The target was an HPt (histidine phosphotransfer) domain-containing protein from Myxococcia, and the sequence used may represent one domain of it. Its binding site was a largely helical surface with adjoining loops, and the binder was an antibody Fv of 224 residues. All structures and binding effects described here were predicted by computation, and none was measured experimentally.

Target sequence: MWMNKDEALQERLRVIRKGFFRKLPSRLTRIEDNKNQWLQSQDQEAYAAFYRDIHSLAGSASTFGAEELGMQARELTNMLKTFAQAPLPNETQRQTIDALLANLHQIVEAHVQ

Starting design: VH: EVQLVESGGGLVQPGGSLRLSCAASEFDVDYFWISWVRQAPGKGLEWVSVIYPFDKSAYADSVKGRFTISRDSSKNTLYLQMNSLRAEDTAVYYCARTKNPNSLAYWGQGTLVTVSS VL: DIQMTQPPSPLFASVGDRVTITCRASQSISNYLAWYQQKPGKAPKLLIYKYSNLQSGVPSRFSGSGSETEFTLTISSLQPDDFATYYCQQGYSPPYTFGQGTKVEIK

Backbone model:
């Protein structure tokens, strides 16, 4: 049985989407580790990795049919921009960051079920 | 390893212009604080300018209005455009990157700028 | 602008001495104080950040202390490699000013 070019393209996209969602839990673990390192020591490598992963997630999530994930990630990246030159987030701002990450975890958990 | 390499120094007359470059490797210039620091011959260190992520920068009072810090993300390079140069601007110019905010952990080798008639 | 003041150069010392270098800020800089070492013809090297944290790879004989406006770099037992010029820098607000430097010389 021969697949035409359109069917082969759709199968490749399905595989890529499946790989994206399968890797999200480990991505979020890495994101949490970088957040904690940044907040503990003001490590700018951790800030950069944290921002980059969230920003990349925001940019790619709609491509893979995860629009709410993308919207939540974008809100987090917009908030993170405010700390690029400023001191660490205060307690209220840290609670907001944690709430946004919790939303990301819940959305990911729903997708991997 | 993180590396910073300055270039573009040279001899220039007072009132002239010069553009310094700082080529970065092993990190993305878009996400770090990167400063220019200068040292006149036989003198101490003087902070000149910083660029932050997301289009913010700051300058020492002695260079405001004459110097402009910028970056080119596609080349992973910072620039210091120096206009209206004065004899007092003669120095080795270093670019340096933070690891923690406001602490310059990584330095280039420096490039010499001489402003003389 | 925040002025940073160090002791005048040179500071004479012998191998094995405990050496202290003070740095005073003209106003509070909280804990945003860094110390650098510089040898002739070389770029500065970060020793201490946030007044008391030892940068990776720096020998444990270096330590920092202080608060607000007065800070101290201590070398517990001076080694031959420690003859150099030392700068403090405030990181509290731009312009992020340096002290004028203190050169540690033999004898």

Residues are numbered sequentially along each chain, not by an antibody numbering scheme, and binder residues are marked VH or VL. On the target, the site comprised the helical residues S41, Q44, E45, Y47, A48, Y51, R52 and K81 and the loop residues Q42, D43, A84, Q85, A86 and L88.

In the starting design, CDR-H1 lay against target Q44, E45, A48 and Y51 and reached A84 and Q85, while CDR-H2 met target Y51, K81, A84 and Q85. CDR-H3 ran along the polar stretch from target S41 to E45, and VL K50 hydrogen-bonded to target Q42. Each trial was made on the best design so far and compared with it.

## Trial 1: VH F32

VH F32->V was predicted to destabilize the complex. The CDR-H1 phenylalanine had packed against target Q44, E45 and A48, whereas the valine variant could not be placed on the target with confidence. A broad ring can cover both an alanine and the aliphatic stems of polar side chains, and valine was probably too short to do so. The starting design was kept.

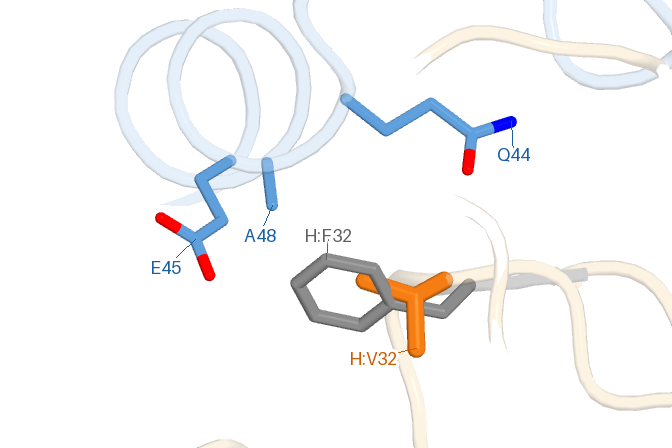
VH F32->V beside target Q44, E45 and A48, with the old side chain in gray, the new one in orange and target residues in blue. Dashes in these pictures mark polar contacts in a single prediction; the text goes by what most predictions agree on, which may be fewer bonds.

## Trial 2: VH P53 and F54

The pair VH P53->S/F54->I was predicted to destabilize the complex severely. In CDR-H2, VH P53 had rested on target A84, and VH F54 on target Y51, K81 and A84. No reliable binding mode emerged for the variant. Serine may have loosened the loop, and isoleucine may have fitted poorly where a flat ring had been, but the two effects could not be separated. Both mutations were discarded.

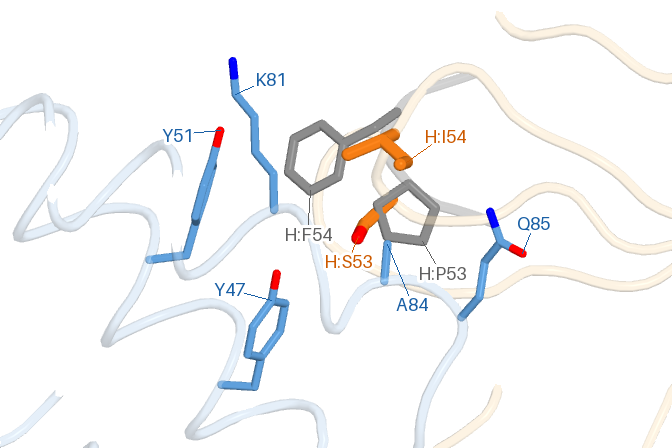
VH P53->S/F54->I with target Y47, Y51, K81, A84 and Q85.

## Trial 3: VH Y52 and T98

A large destabilization was predicted for VH Y52->F/T98->L. VH Y52 of CDR-H2 had packed on target Q85, and VH T98 of CDR-H3 had hydrogen-bonded to target Q44. Each mutation removed a hydroxyl, and leucine also added bulk. The variant's position on the target was too uncertain to show which change mattered, and neither was retained.

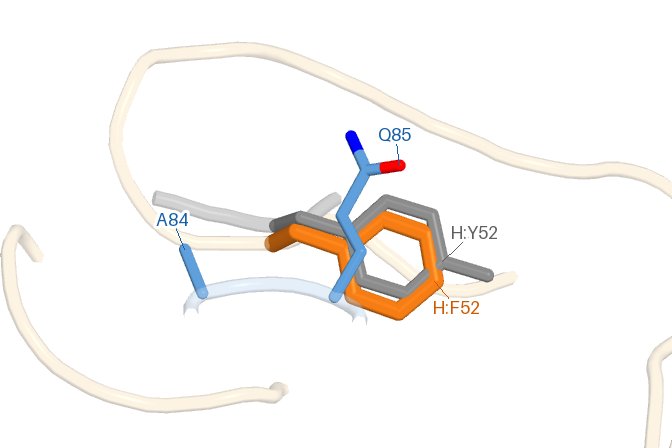
VH Y52->F with target A84 and Q85.

## Trial 4: VH F54

On its own, VH F54->Y was predicted to destabilize the complex strongly. The phenylalanine had sat against target Y51, K81 and A84, and with tyrosine the model no longer settled on a dependable arrangement. Since only a hydroxyl had been added, the ring probably occupied a snug space with little tolerance for extra size or polarity. The starting design remained the best design so far.

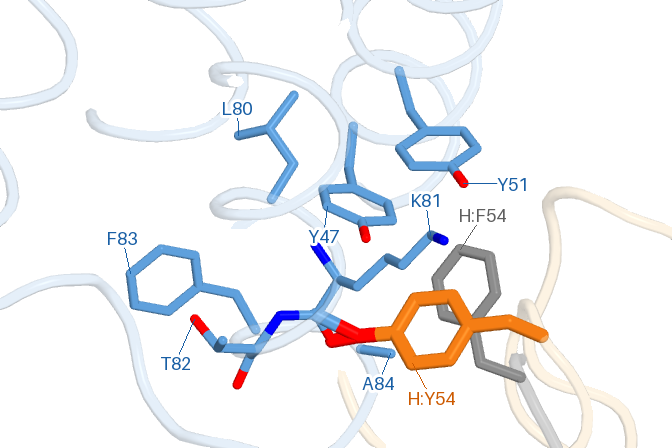
VH F54->Y with target Y47, Y51 and the stretch from L80 to A84.

## Trial 5: VH P101

VH P101->A was predicted to stabilize the complex. The CDR-H3 proline had packed against target Q42 and Q44. Alanine kept the packing on Q42 and added a main-chain hydrogen bond to that residue. Unlike proline, alanine has a backbone NH and allows the loop more freedom, either of which could have enabled this pairing. Nearby, VH K99 gained a salt bridge to target E45, and VL Y32 began to pack on and hydrogen-bond to target Q42. The mutation was carried forward.

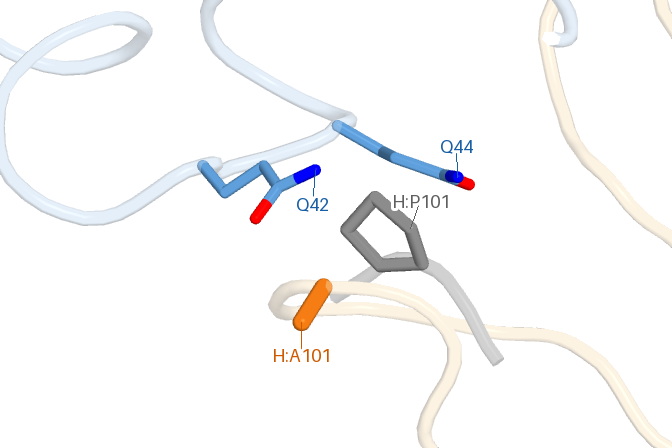
VH P101->A with target Q42 and Q44.

## Trial 6: VH P53 and VL Y32

Combining VH P53->E/VL Y32->R was predicted to destabilize the complex greatly. VH P53 had packed on target A84, with its backbone hydrogen-bonded to target Q85, and VL Y32 of CDR-L1 had engaged target Q42. The variant yielded no trustworthy structure of the complex. A charged glutamate seems a poor neighbor for an alanine methyl group, although the arginine could also have been responsible. The trial 5 design was kept.

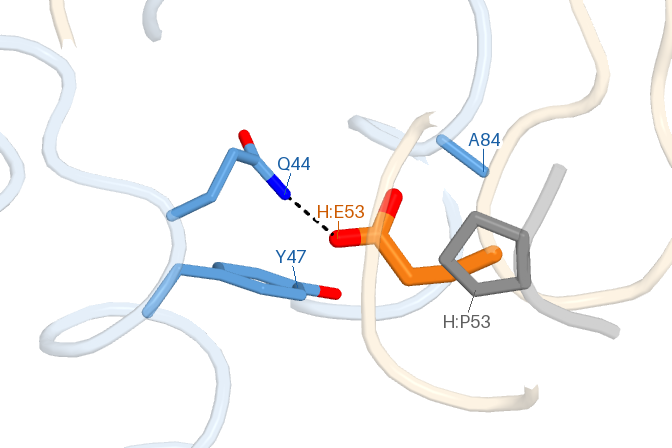
VH P53->E with target Q44, Y47 and A84.

## Trial 7: VH Y31 and W33

With VH Y31->M/W33->I, the complex was predicted to be more stable. VH Y31 had packed on target A48, Y51 and R52, and methionine preserved the contacts with A48 and Y51. VH W33 had spanned target Q44, A84 and Q85 and made hydrogen bonds to Q44 and the A84 backbone, whereas isoleucine only packed on Q44. Elsewhere, VH T98 lost its hydrogen bond to target Q44, and VL K50 regained one to target Q42.

The thinner set of contacts did not explain the improvement. Smaller side chains may have let CDR-H1 sit more comfortably, but neither mutation was tested alone. Both entered the best design so far.

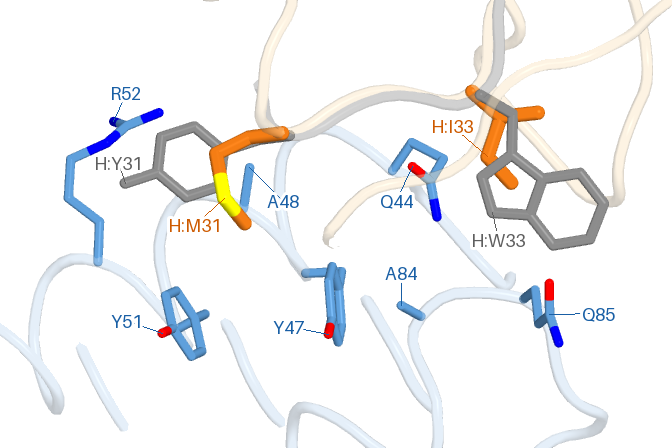
VH Y31->M/W33->I with target Q44, Y47, A48, Y51, R52, A84 and Q85.

## Trial 8: VH F54 and VL Y32

The double mutation VH F54->W/VL Y32->F was predicted to destabilize the complex substantially. Tryptophan still packed on target Y51 and K81 but no longer on A84. At VL 32, phenylalanine stayed against target Q42 without the tyrosine's hydrogen bond. The hydrogen bonds from VH N100 to the target S41 backbone and from VL K50 to target Q42 also disappeared, as did the packing of VH A101 on Q42. An oversized ring at VH 54 would be consistent with trial 4, though its share of the loss was not isolated. The pair was rejected.

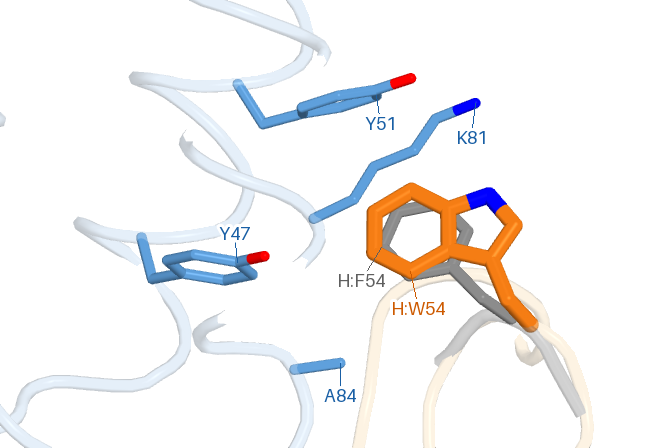
VH F54->W with target Y47, Y51, K81 and A84.

## Trial 9: VH N100

VH N100->D was predicted to destabilize the complex sharply. The CDR-H3 asparagine had hydrogen-bonded to both the backbone and the side chain of target S41, while aspartate only grazed S41 and Q42. VH K99 also lost its salt bridges to target D43 and E45. Aspartate resembles asparagine in shape but lacks its hydrogen-bond donor, and its negative charge was probably unwelcome beside this acidic stretch. Asparagine was retained.

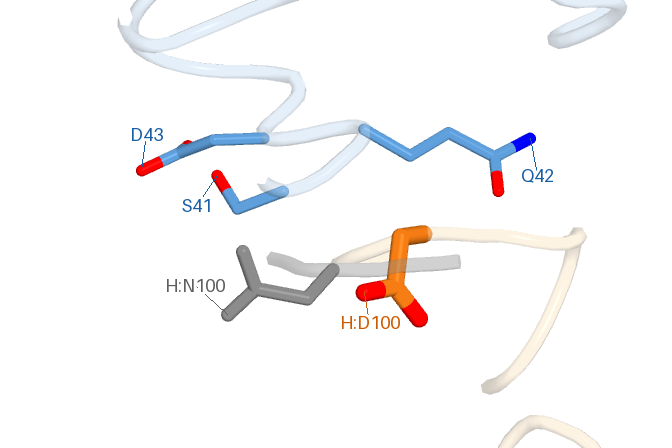
VH N100->D with target S41, Q42 and D43.

## Trial 10: VH Y52

VH Y52->F, this time alone, was predicted to leave the stability of the complex essentially unchanged. Phenylalanine packed on target Q85 as tyrosine had, suggesting that the hydroxyl contributed little. This pointed toward VH T98->L as the cause of the loss in trial 3, although the surrounding design had changed in between. With no clear gain, tyrosine stayed.

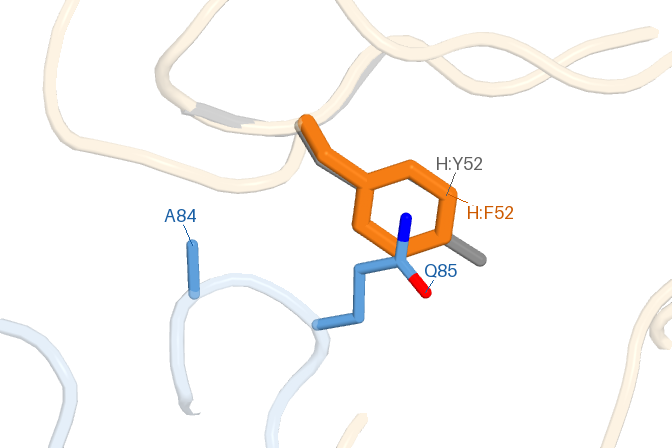
VH Y52->F with target A84 and Q85.

## Trial 11: VH Y52

For VH Y52->R, the prediction was a much less stable complex. Arginine still packed on target Q85, and the only contact lost was the hydrogen bond between VL K50 and target Q42, which hardly accounted for so large an effect. Given that tyrosine and phenylalanine fared alike, the position appeared to prefer a neutral aromatic ring to a flexible, charged chain. The mutation was dropped.

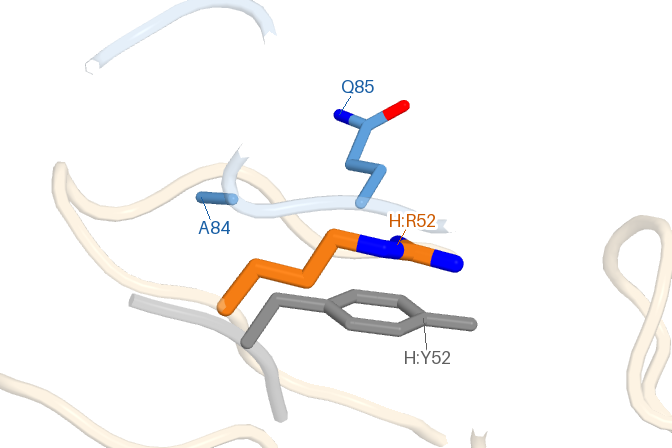
VH Y52->R with target A84 and Q85.

## Trial 12: VH N100

Destabilization was predicted for VH N100->I. Isoleucine packed on target S41 and D43 but could not reproduce the asparagine's hydrogen bonds to S41. The salt bridge from VH K99 to target D43 and the hydrogen bond from VL K50 to target Q42 were lost as well. Nonpolar contact was apparently a poor substitute on this polar surface, and the trial 7 design stood.

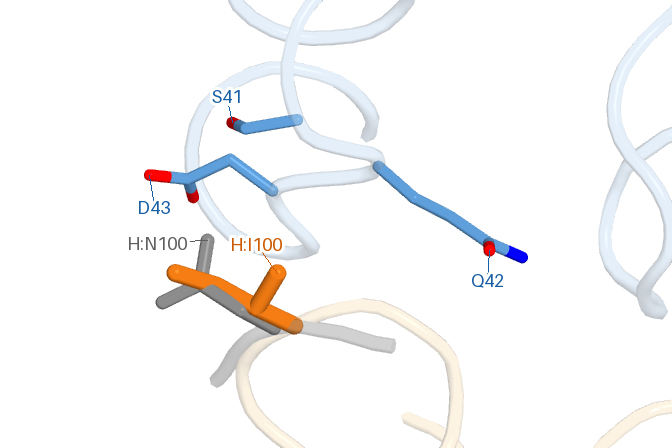
VH N100->I with target S41, Q42 and D43.

## Trial 13: VH N100

VH N100->R was predicted neither to stabilize nor to destabilize the complex appreciably. In place of the hydrogen bonds to target S41, arginine packed on target D43 and formed a salt bridge with it. VH A101, meanwhile, lost its main-chain hydrogen bond and packing with target Q42. The gains and losses seemed to cancel, and the contrast with aspartate suggested that this position tolerated positive charge far better than negative. The mutation was not adopted.

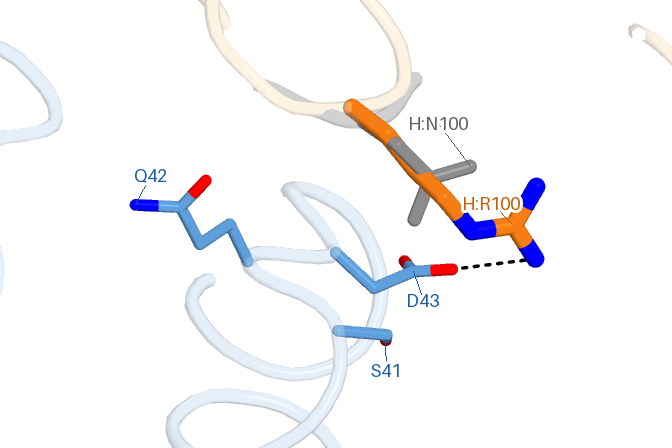
VH N100->R with target S41, Q42 and D43.

## Trial 14: VH F32 and N100

Together, VH F32->Y/N100->G were predicted to destabilize the complex. Tyrosine packed on target Q44, E45 and A48 just as phenylalanine had, while glycine gave up the hydrogen bonds to target S41 and merely brushed Q42. VH I33 gained packing on target Q85, but VH K99 lost its salt bridge to target E45 and VH A101 lost its hold on target Q42. The losses clustered in CDR-H3, which made glycine the likelier cause without clearing tyrosine. Neither mutation was kept.

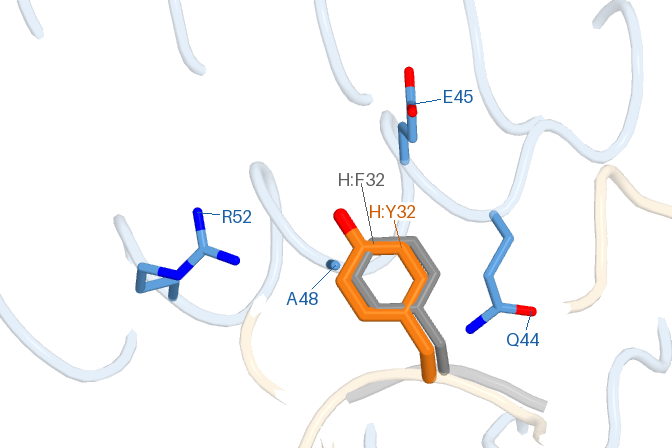
VH F32->Y with target Q44, E45, A48 and R52.

## Trial 15: VH M31

VH M31->D was predicted to make the complex less stable. Methionine had packed on target A48 and Y51. Aspartate kept A48, formed a salt bridge with target R52 and hydrogen-bonded through its backbone to target Q44, and VH I33 picked up target Q85. The contact with target Y51, however, was gone. Both tyrosine and methionine had reached that ring, and covering it may have been worth more than an ion pair, which carries a cost in desolvation. Methionine was retained.

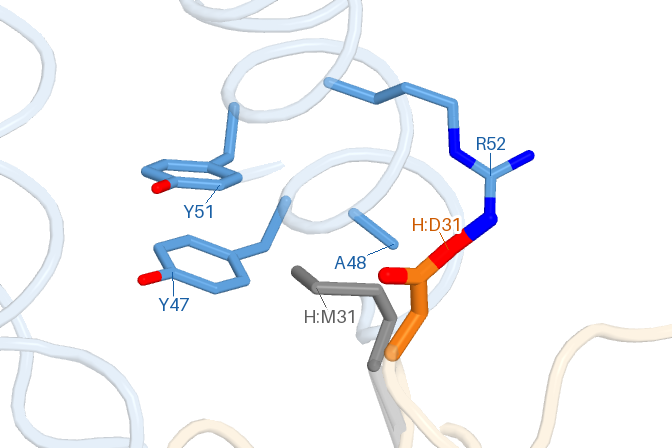
VH M31->D with target Y47, A48, Y51 and R52.

## Trial 16: VL Y32

VL Y32->S was predicted to stabilize the complex. The tyrosine had packed on and hydrogen-bonded to target Q42, whereas serine made no persistent contact with the target. VH I33 shifted its packing from target Q44 to Q85. These changes offered no direct explanation for the gain, although removing the ring may have eased crowding around target Q42, which VH A101 and VL K50 also engaged. The mutation was carried forward.

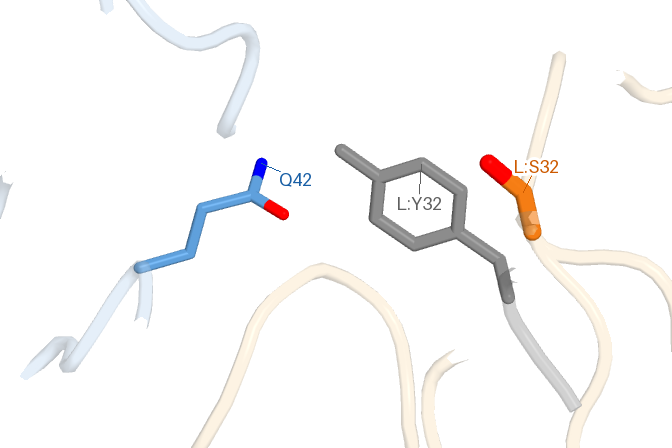
VL Y32->S with target Q42.

## Final design

The best design overall was that of trial 16, which carried VH Y31->M/W33->I/P101->A and VL Y32->S. Its complex was predicted to be far more stable than the starting one, and its interface was modelled with confidence.

Final design: VH: EVQLVESGGGLVQPGGSLRLSCAASEFDVDMFIISWVRQAPGKGLEWVSVIYPFDKSAYADSVKGRFTISRDSSKNTLYLQMNSLRAEDTAVYYCARTKNANSLAYWGQGTLVTVSS VL: DIQMTQPPSPLFASVGDRVTITCRASQSISNSLAWYQQKPGKAPKLLIYKYSNLQSGVPSRFSGSGSETEFTLTISSLQPDDFATYYCQQGYSPPYTFGQGTKVEIK

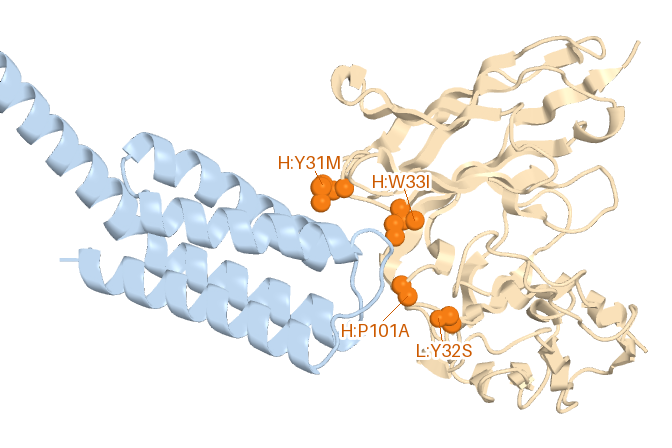
The whole final complex, with the target in pale blue, the binder in pale orange and the side chains that differ from the start as orange spheres.

## What the predictions favored

On the nonpolar parts of the site, the predictions favored phenylalanine at VH 54 against target Y51, K81 and A84, and an aromatic ring at VH 32 over target Q44, E45 and A48. They also favored an uncharged side chain at VH 31 long enough to reach target Y51, and either tyrosine or phenylalanine at VH 52 against target Q85. VH P53 and I33 completed the packing on target A84 and Q85, respectively, though neither position was tested alone.

Along target S41 to E45, the favored design relied on polar and basic groups. VH R97 paired with target E45, and VH K99 with D43 and E45, while the main chains of VH K99 and A101 hydrogen-bonded to those of target Q44 and Q42. VH 100 did best with asparagine bonding to target S41 or arginine pairing with target D43. VL K50 held target Q42, and VH N102 bonded to the target Q85 backbone.

The predictions disfavored aspartate at VH 31 or 100, isoleucine at VH 100, arginine at VH 52, valine at VH 32 and even an added hydroxyl at VH 54. They preferred alanine to proline at VH 101 and serine to tyrosine at VL 32, so a larger side chain or an extra contact did not by itself mean a more stable predicted complex.